Q: What is the target, and where is the binder meant to sit?

A: It is YbeY, an endoribonuclease from Gammaproteobacteria. The site spans a helix, strands bearing both hydrophobic and acidic side chains, and a largely hydrophobic loop. The structures and binding effects described here may be plausible, but all are computed rather than measured.

Q: Here is the target sequence: MSELCIELHNHSRLTVPDEALFRRCCAAALSERKPPLELEISLLDEEPARAINMAFRGRDYATNVLSFPFEPLPGVDLPILGELILCPAVIEREAIEQGKSAQAHWAHLLIHGCLHLLGYDHEQELQAQRMENRERELLADLGYPDPYQDEQ

And here is the starting minibinder, 70 residues long: EEEEEEEEIERRIIENIKDLFQIANKLYRQNKDDDGFRIVLRFIRRQLRKAMRLLERIHGIRSFMEEFDE

In silico complex, binder last:
Amino acid sequence: MSELCIELHNHSRLTVPDEALFRRCCAAALSERKPPLELEISLLDEEPARAINMAFRGRDYATNVLSFPFEPLPGVDLPILGELILCPAVIEREAIEQGKSAQAHWAHLLIHGCLHLLGYDHEQELQAQRMENRERELLADLGYPDPYQDEQ
Amino acid sequence: EEEEEEEEIERRIIENIKDLFQIANKLYRQNKDDDGFRIVLRFIRRQLRKAMRLLERIHGIRSFMEEFDE
Repeated sequence: MSELCIELHNHSRLTVPDEALFRRCCAAALSERKPPLELEISLLDEEPARAINMAFRGRDYATNVLSFPFEPLPGVDLPILGELILCPAVIEREAIEQGKSAQAHWAHLLIHGCLHLLGYDHEQELQAQRMENRERELLADLGYPDPYQDEQ
Repeated sequence: EEEEEEEEIERRIIENIKDLFQIANKLYRQNKDDDGFRIVLRFIRRQLRKAMRLLERIHGIRSFMEEFDE
């Protein structure tokens, strides 16, 4: 089946979710796009995640997820969506600090990253609302709570 | 017209490639023994390969099978 191809580059020493979570979340987020689709996911510990964030975004800290979209050229049809960089140490720490299950927080960040690869934007208020609403819908379909509701 | 648009797109891809090489060279010279920077360099290499695939598609270049000509 030429549908969704995920290439996982795991460079983290931490325990991470099962690959099934990665596939379910990415397949859900990318469901509206016509296959075939390809993306790469890199799992990095804090130091290399910090290095990428500094080199490409000018910020000297490790962040939870970075999205590097692949910009298609007009008239060129390639199935490549881009690459996501996730830092398990940051994600797990955030889940504890926010009182979220690790699975729910991972699911949210995977969907969030995939929506960025599709061209959703989070910098303007209207665009952020559209993106957050889509995230809520997708997470609810997967059985996860609203990540933006101040529940607890 | 169409040819002019493709030349500009190609120019942008080439500039992106040059920028990626500059970033890689700077990181390598500063931290070549650091495992974290080796991972960042691998990431940059993947971005370069993607940019090269775009150039191949623009020029209609066949990859491996076209290396061996007649």

Taking the best design so far as the template, what happens with the binder swaps p.Phe43Arg + p.Lys50Glu?

A: Both lie in binder helix 2. Phe43 nestles among target Ile52, Phe56, Phe68, Glu83 and Ile85, while Lys50 forms salt bridges with target Glu40 and Glu83 and rests against Phe70 and Ile80. Predicted affinity falls, and the mutant has no reliable pose. Burying a charge and facing acids with an acid could both hurt.

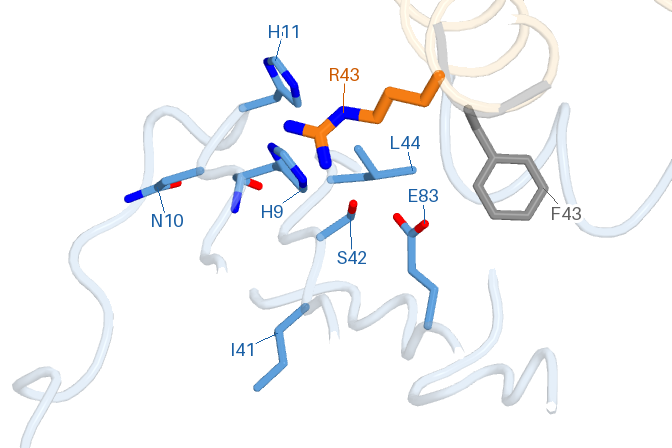
The p.Phe43Arg swap overlaid on the template's pose, with the old side chain gray, the new one orange and target residues, including Ser42, Leu44 and Glu83, blue. These views use one predicted model apiece and draw its polar contacts as dashes; the text follows the consensus of the predictions, so the two can differ.

Q: What about p.Ile9Met?

A: Ile9, in binder helix 1, touches Leu73 and Pro74 of the target loop. This swap lowers predicted affinity and leaves the binder's placement uncertain. A longer, more flexible side chain may fit poorly here.

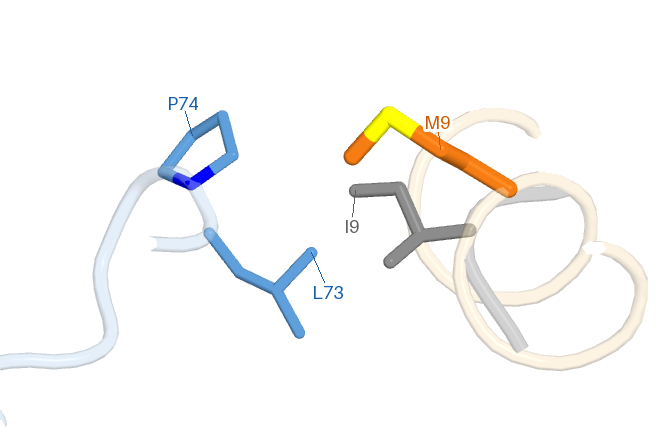
The p.Ile9Met swap overlaid on the template's pose, beside target Leu73 and Pro74.

Q: And p.Ile9Ala?

A: This replaces the same isoleucine against target Leu73 and Pro74. Predicted affinity rises, so the mutant becomes the template. Ala9 keeps only the Leu73 contact. Its small size may let the helix settle more comfortably, and alanine also favors helix formation.

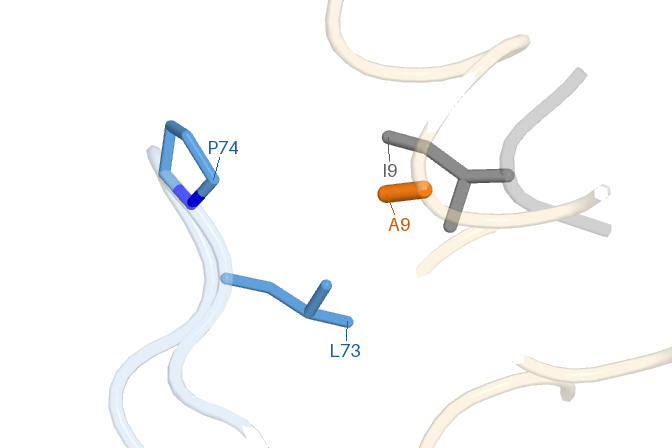
The p.Ile9Ala swap beside target Leu73 and Pro74.

Q: What does p.Arg12Gln + p.Arg57Glu do?

A: Arg12, in helix 1, grazes target Leu73, and Arg57, in helix 2, lies along target Val76 and Leu78. Predicted affinity falls steeply, with no dependable pose. The binder becomes more negative, but there are no contacts to explain the loss, and neither swap can be blamed alone.

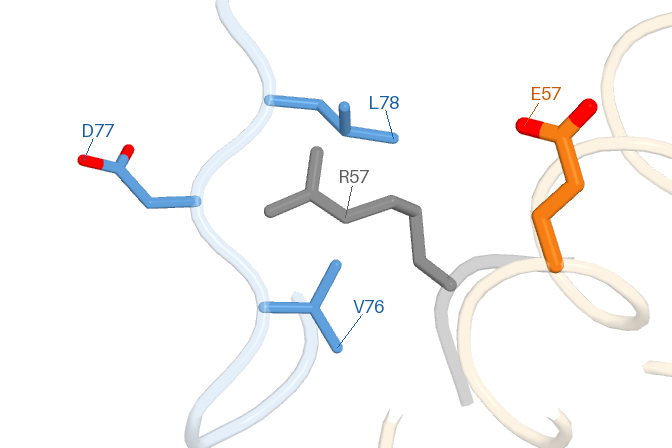
The p.Arg57Glu swap overlaid on the template's pose, near target Val76, Asp77 and Leu78.

Q: How does p.Arg12Leu + p.Lys50Ile fare?

A: Arg12 only brushes target Leu73, whereas Lys50 pairs with target Glu40 and Glu83. There is a large fall in predicted affinity, and the binder cannot be placed reliably. Isoleucine cannot form salt bridges, so losing the lysine is the likelier cause.

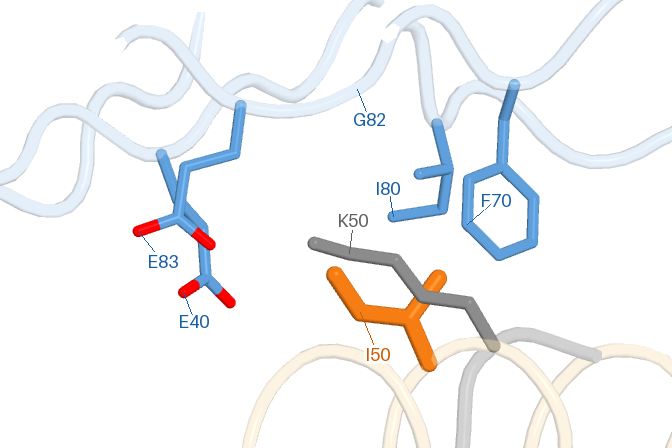
The p.Lys50Ile swap among target Glu40, Phe70, Ile80 and Glu83.

Q: What about p.Glu5Met + p.Ile23Met?

A: Both are in helix 1, where Glu5 skims target Pro74 and Ile23 leans on target Phe56. Predicted affinity drops sharply, and no clear pose emerges. Methionine might cover Phe56 less snugly than branched isoleucine, though the swaps' effects cannot be separated.

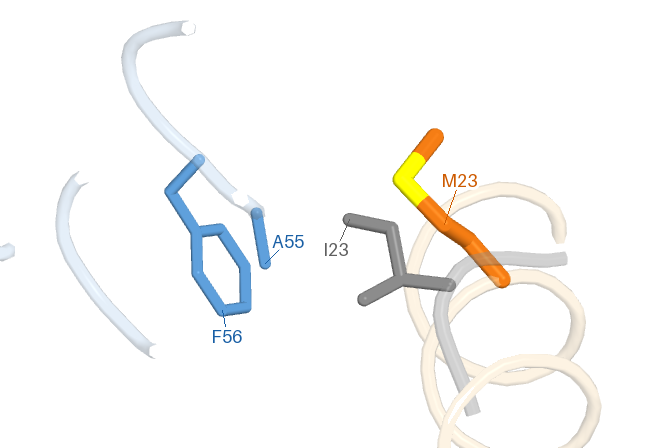
The p.Ile23Met swap overlaid on the template's pose, by target Ala55 and Phe56.

Q: And p.Asp34Arg + p.Gly36Thr?

A: These sit early in helix 2. Asp34 has no steady partner in the template, and Gly36 hardly reaches target Pro48. Predicted affinity rises greatly, and both swaps are carried forward. Thr36 now presses against target Glu47 and Pro48, and binder Arg53 gains a salt bridge to target Glu38. Threonine plausibly fills a gap left by glycine. Arg34 makes no steady contact but might ease repulsion, since Asp34 lies near target Glu47 in the starting design. Either swap could contribute.

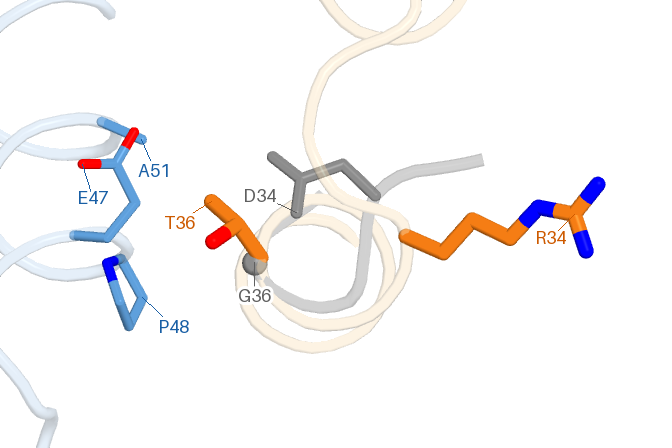
The p.Asp34Arg + p.Gly36Thr swaps with target Glu47, Pro48 and Ala51.

Q: What does p.Arg12Phe do?

A: Arg12 still just grazes target Leu73. Predicted affinity is about level, and the template stays. Phe12 finds no lasting contact, which suggests that this position is peripheral.

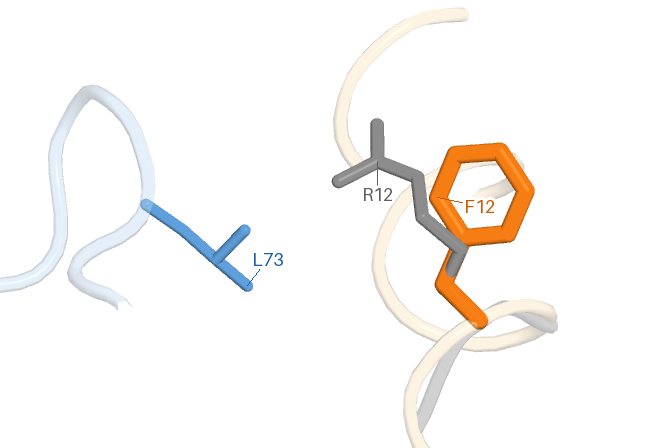
The p.Arg12Phe swap with target Leu73.

Q: How about p.Phe43Tyr + p.Arg46Ser?

A: Phe43 occupies the hydrophobic patch around target Phe56 and Phe68. Arg46, a helical turn away, touches target His9, hydrogen-bonds to Ser42 and forms salt bridges with Glu40 and Glu83. Predicted affinity falls heavily, and the pose is unresolved. Serine is probably too short to replace that network, and tyrosine's hydroxyl may be costly to bury.

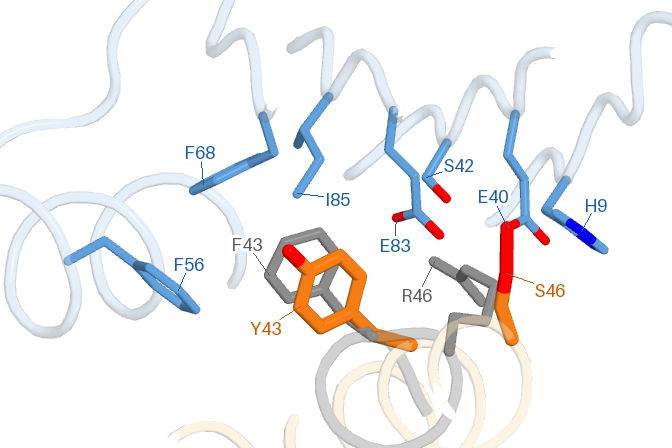
The p.Phe43Tyr + p.Arg46Ser swaps among target His9, Glu40, Phe56, Phe68 and Glu83.

Q: And p.Phe43Leu + p.Arg53Gln?

A: Phe43 sits in that same patch, while Arg53, further along helix 2, pairs with target Glu38 and touches Ile80. The mutant loses much of its predicted affinity and lacks a trustworthy pose. Leucine may underfill the patch, and glutamine gives up the charge. Their shares of the loss are unknown.

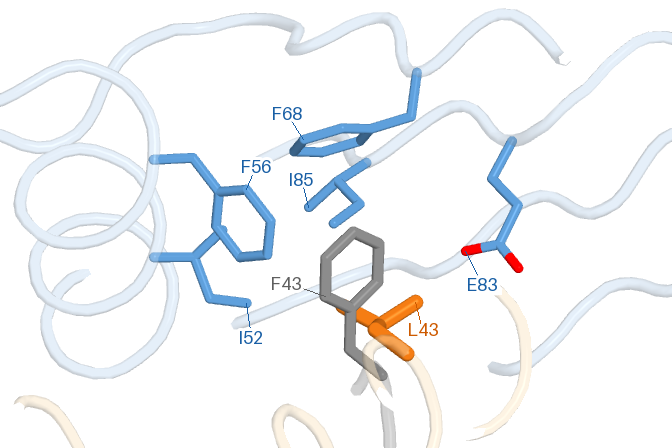
The p.Phe43Leu swap among target Ile52, Phe56, Phe68, Glu83 and Ile85.

Q: What happens with p.Phe43Trp?

A: The original ring contacts target Ile52, Phe56, Phe68, Glu83 and Ile85. Predicted affinity falls sharply. Trp43 keeps all those partners and even hydrogen-bonds to Glu83, while binder Val40 gains target Pro48 and binder Arg46 hydrogen-bonds to target His9. However, binder Ile39, Lys50 and Arg57 lose target Leu44, Ile80 and Val76, respectively. The larger ring seems to disturb the fit along the helix.

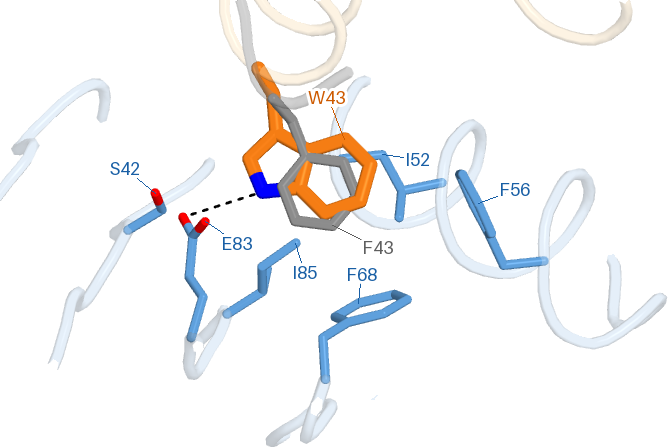
The p.Phe43Trp swap among target Ile52, Phe56, Phe68, Glu83 and Ile85.

Q: What about p.Ile13Phe + p.Arg53Val?

A: Ile13, in helix 1, lightly touches target Leu73, and Arg53 engages target Glu38 and Ile80. The fall in predicted affinity is large. Phe13 settles on target Leu73 and Val53 on target Val76 and Leu78, but the pose shifts. Among other rearrangements, binder Asp33 and Asp35 meet target Pro48 and His11 as binder Thr36 and Ile39 lose those respective contacts. The new hydrophobic contacts may come at the expense of the overall fit.

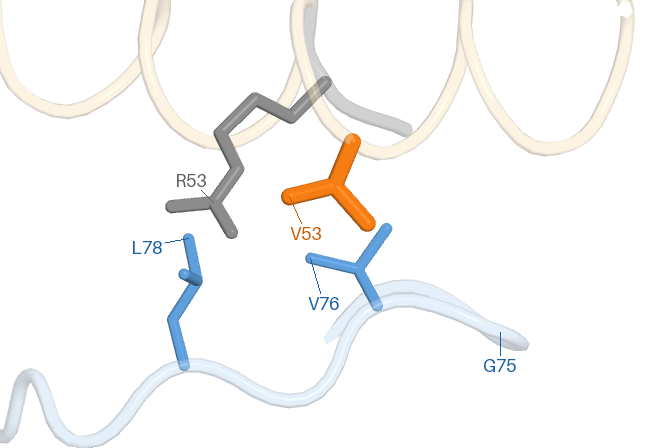
The p.Arg53Val swap near target Gly75, Val76 and Leu78, with the template overlaid on the new pose.

Q: How does p.Arg46Met + p.Arg57Gln fare?

A: Arg46 bridges target Glu40 and Glu83. Arg57 lies on target Val76 and Leu78 and, in this template, hydrogen-bonds to the backbone of target Asp77. Predicted affinity drops a long way. Met46 scarcely reaches the acids, Gln57 keeps only the nonpolar contacts, and binder Arg53 loses target Glu38 and Ile80. The missing Arg46 network is the likelier cause.

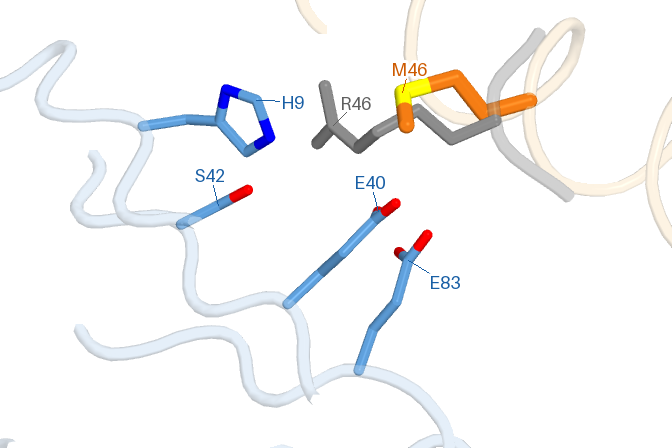
The p.Arg46Met swap with target His9, Glu40, Ser42 and Glu83.

Q: And p.Arg49Lys + p.Ile58Val?

A: In helix 2, Arg49 has no steady partner and Ile58 rests on target Leu73. Predicted affinity hardly moves, so the template is retained. Lys49 is equally unengaged, and Val58 only brushes target Leu73 and Val76. This edge of the interface apparently tolerates a slightly smaller side chain.

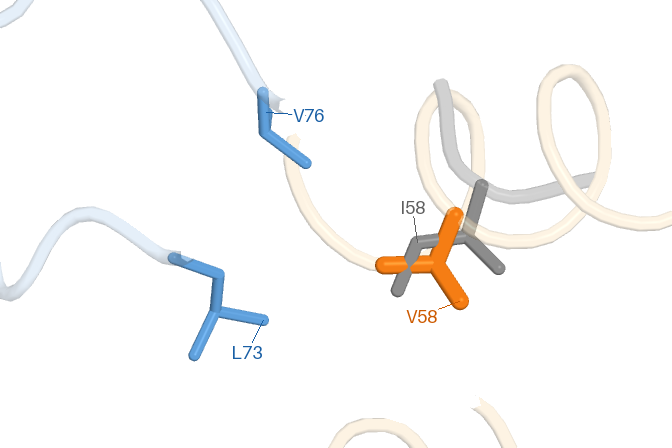
The p.Ile58Val swap beside target Leu73 and Val76.

Q: What does p.Ile39Phe + p.Lys50Leu do?

A: Ile39, in helix 2, fits against target His11, Leu44 and Pro48, while Lys50 pairs with target Glu40 and Glu83. Predicted affinity falls steeply, with no convincing pose. Removing the lysine's charge again looks costly, and phenylalanine could also crowd its neighbors.

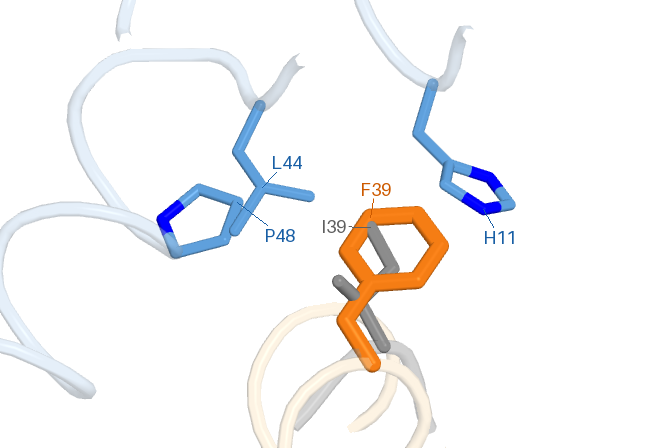
The p.Ile39Phe swap among target His11, Leu44 and Pro48.

Q: How about p.Ile44Tyr + p.Lys50Val?

A: Ile44, in helix 2, touches target Phe56, and Lys50 contacts target Phe70 and Ile80 as well as the acids. This mutant shows a large fall in predicted affinity, and its placement is uncertain. Valine has neither lysine's reach nor its charge, which may explain the result, although the bulky tyrosine could contribute.

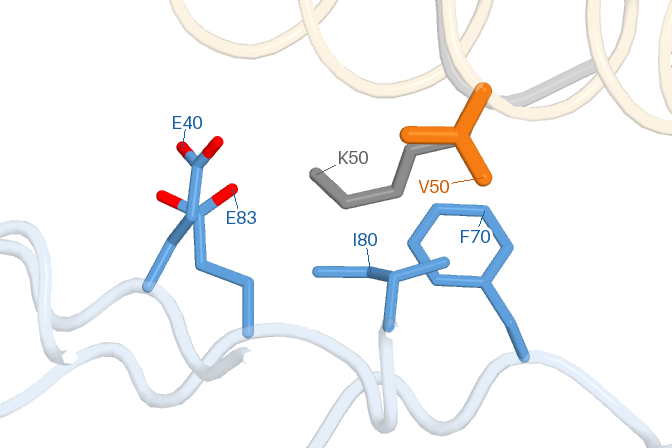
The p.Lys50Val swap among target Glu40, Phe70, Ile80 and Glu83.

Q: And p.Ala9Phe + p.Arg46Thr?

A: Ala9 touches target Leu73, and Arg46 engages target His9, Glu40, Ser42 and Glu83. Predicted affinity falls far below the template's. Phe9 spreads over target Glu71, Pro72 and Leu73, and binder Arg12 gains a salt bridge to Glu71. But Thr46 hardly reaches the acids, and binder Arg57 loses target Val76. Extra loop contacts apparently cannot make up for the central salt bridges.

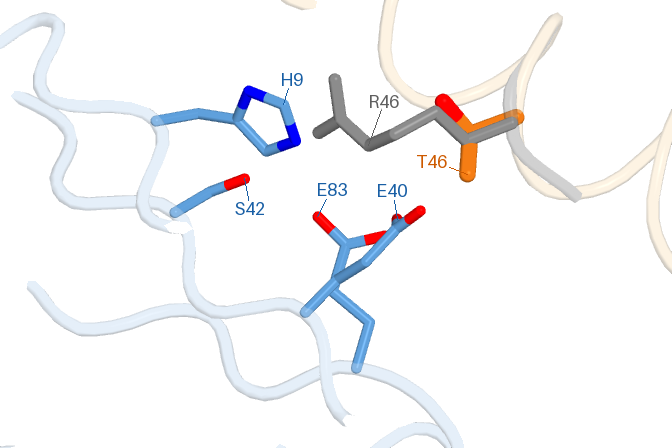
The p.Arg46Thr swap with target His9, Glu40, Ser42 and Glu83.

Q: What happens with p.Arg42Glu + p.Arg57Glu?

A: Arg42, in helix 2, grazes target His11, while Arg57 contacts target Val76, Leu78 and the Asp77 backbone. Predicted affinity rises, and both swaps join the template. Glu42 still only skims His11, and Glu57 keeps Val76 and Leu78 without the hydrogen bond. Binder Arg53 gains target Leu78 but loses its Glu38 salt bridge, and binder Ala9 leaves target Leu73. These contacts do not explain the gain. Since p.Arg57Glu fares badly alongside p.Arg12Gln on an earlier template, context seems to matter.

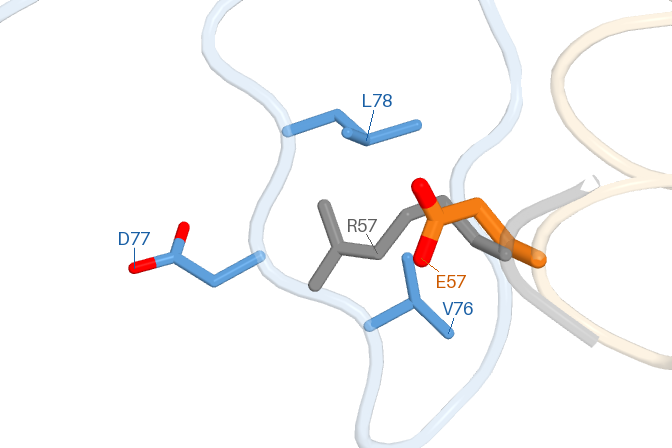
The p.Arg57Glu swap beside target Val76, Asp77 and Leu78.

Q: What about p.Val40Ala?

A: Val40, in helix 2, rests on target Ile52. Predicted affinity is essentially unchanged, and the swap is not kept. Ala40 still reaches Ile52, while binder Leu27 gains target Ala51 and Ala55, perhaps offsetting the lost bulk.

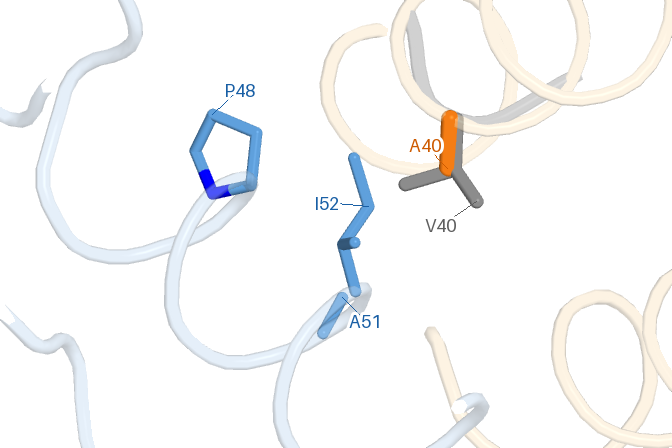
The p.Val40Ala swap near target Pro48, Ala51 and Ile52.

Q: Which design is best overall?

A: The one carrying p.Ile9Ala + p.Asp34Arg + p.Gly36Thr + p.Arg42Glu + p.Arg57Glu. Its predicted affinity is far above the starting design's, and its interface is modelled with confidence.

Its sequence is: EEEEEEEEAERRIIENIKDLFQIANKLYRQNKDRDTFRIVLEFIRRQLRKAMRLLEEIHGIRSFMEEFDE

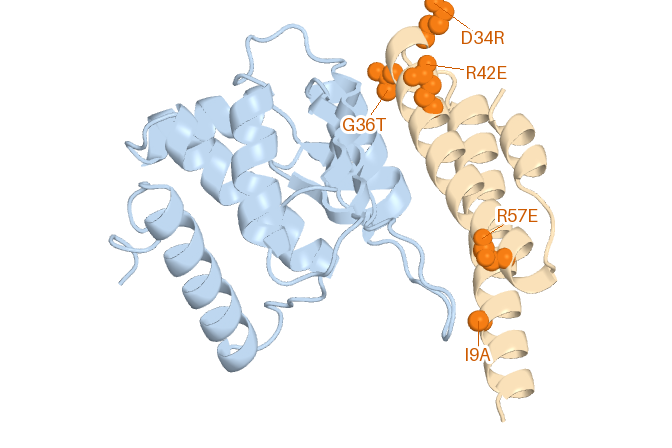
The whole final complex, with the target pale blue, the binder pale orange and side chains that differ from the start as orange spheres.

Q: So what does this target want from a binder?

A: The predictions favor a helix that serves the hydrophobic patch and the neighboring acids together. At binder position 43 they favor phenylalanine: tryptophan alone does much worse, and arginine, tyrosine and leucine all lose in paired swaps. They also favor long, positive side chains at 46 and 50, facing target Glu40 and Glu83, with binder Gln47 hydrogen-bonding to Glu83. Every mutant lacking Arg46 or Lys50 falls in predicted affinity, though each carries another swap.

Around that core, binder Leu20 and Ile23 cover target Phe56, binder Ile39 meets target His11, Leu44 and Pro48, and binder Leu54 and Ile58 lie against the target loop. Alanine is favored at binder position 9, as are the pairs Arg34 with Thr36 and Glu42 with Glu57. Positions 12, 40, 49 and 58 tolerate some change. The predictions argue against resizing the central ring, removing the charges that face the central acids, or trading the core's fit for extra contacts at the rim.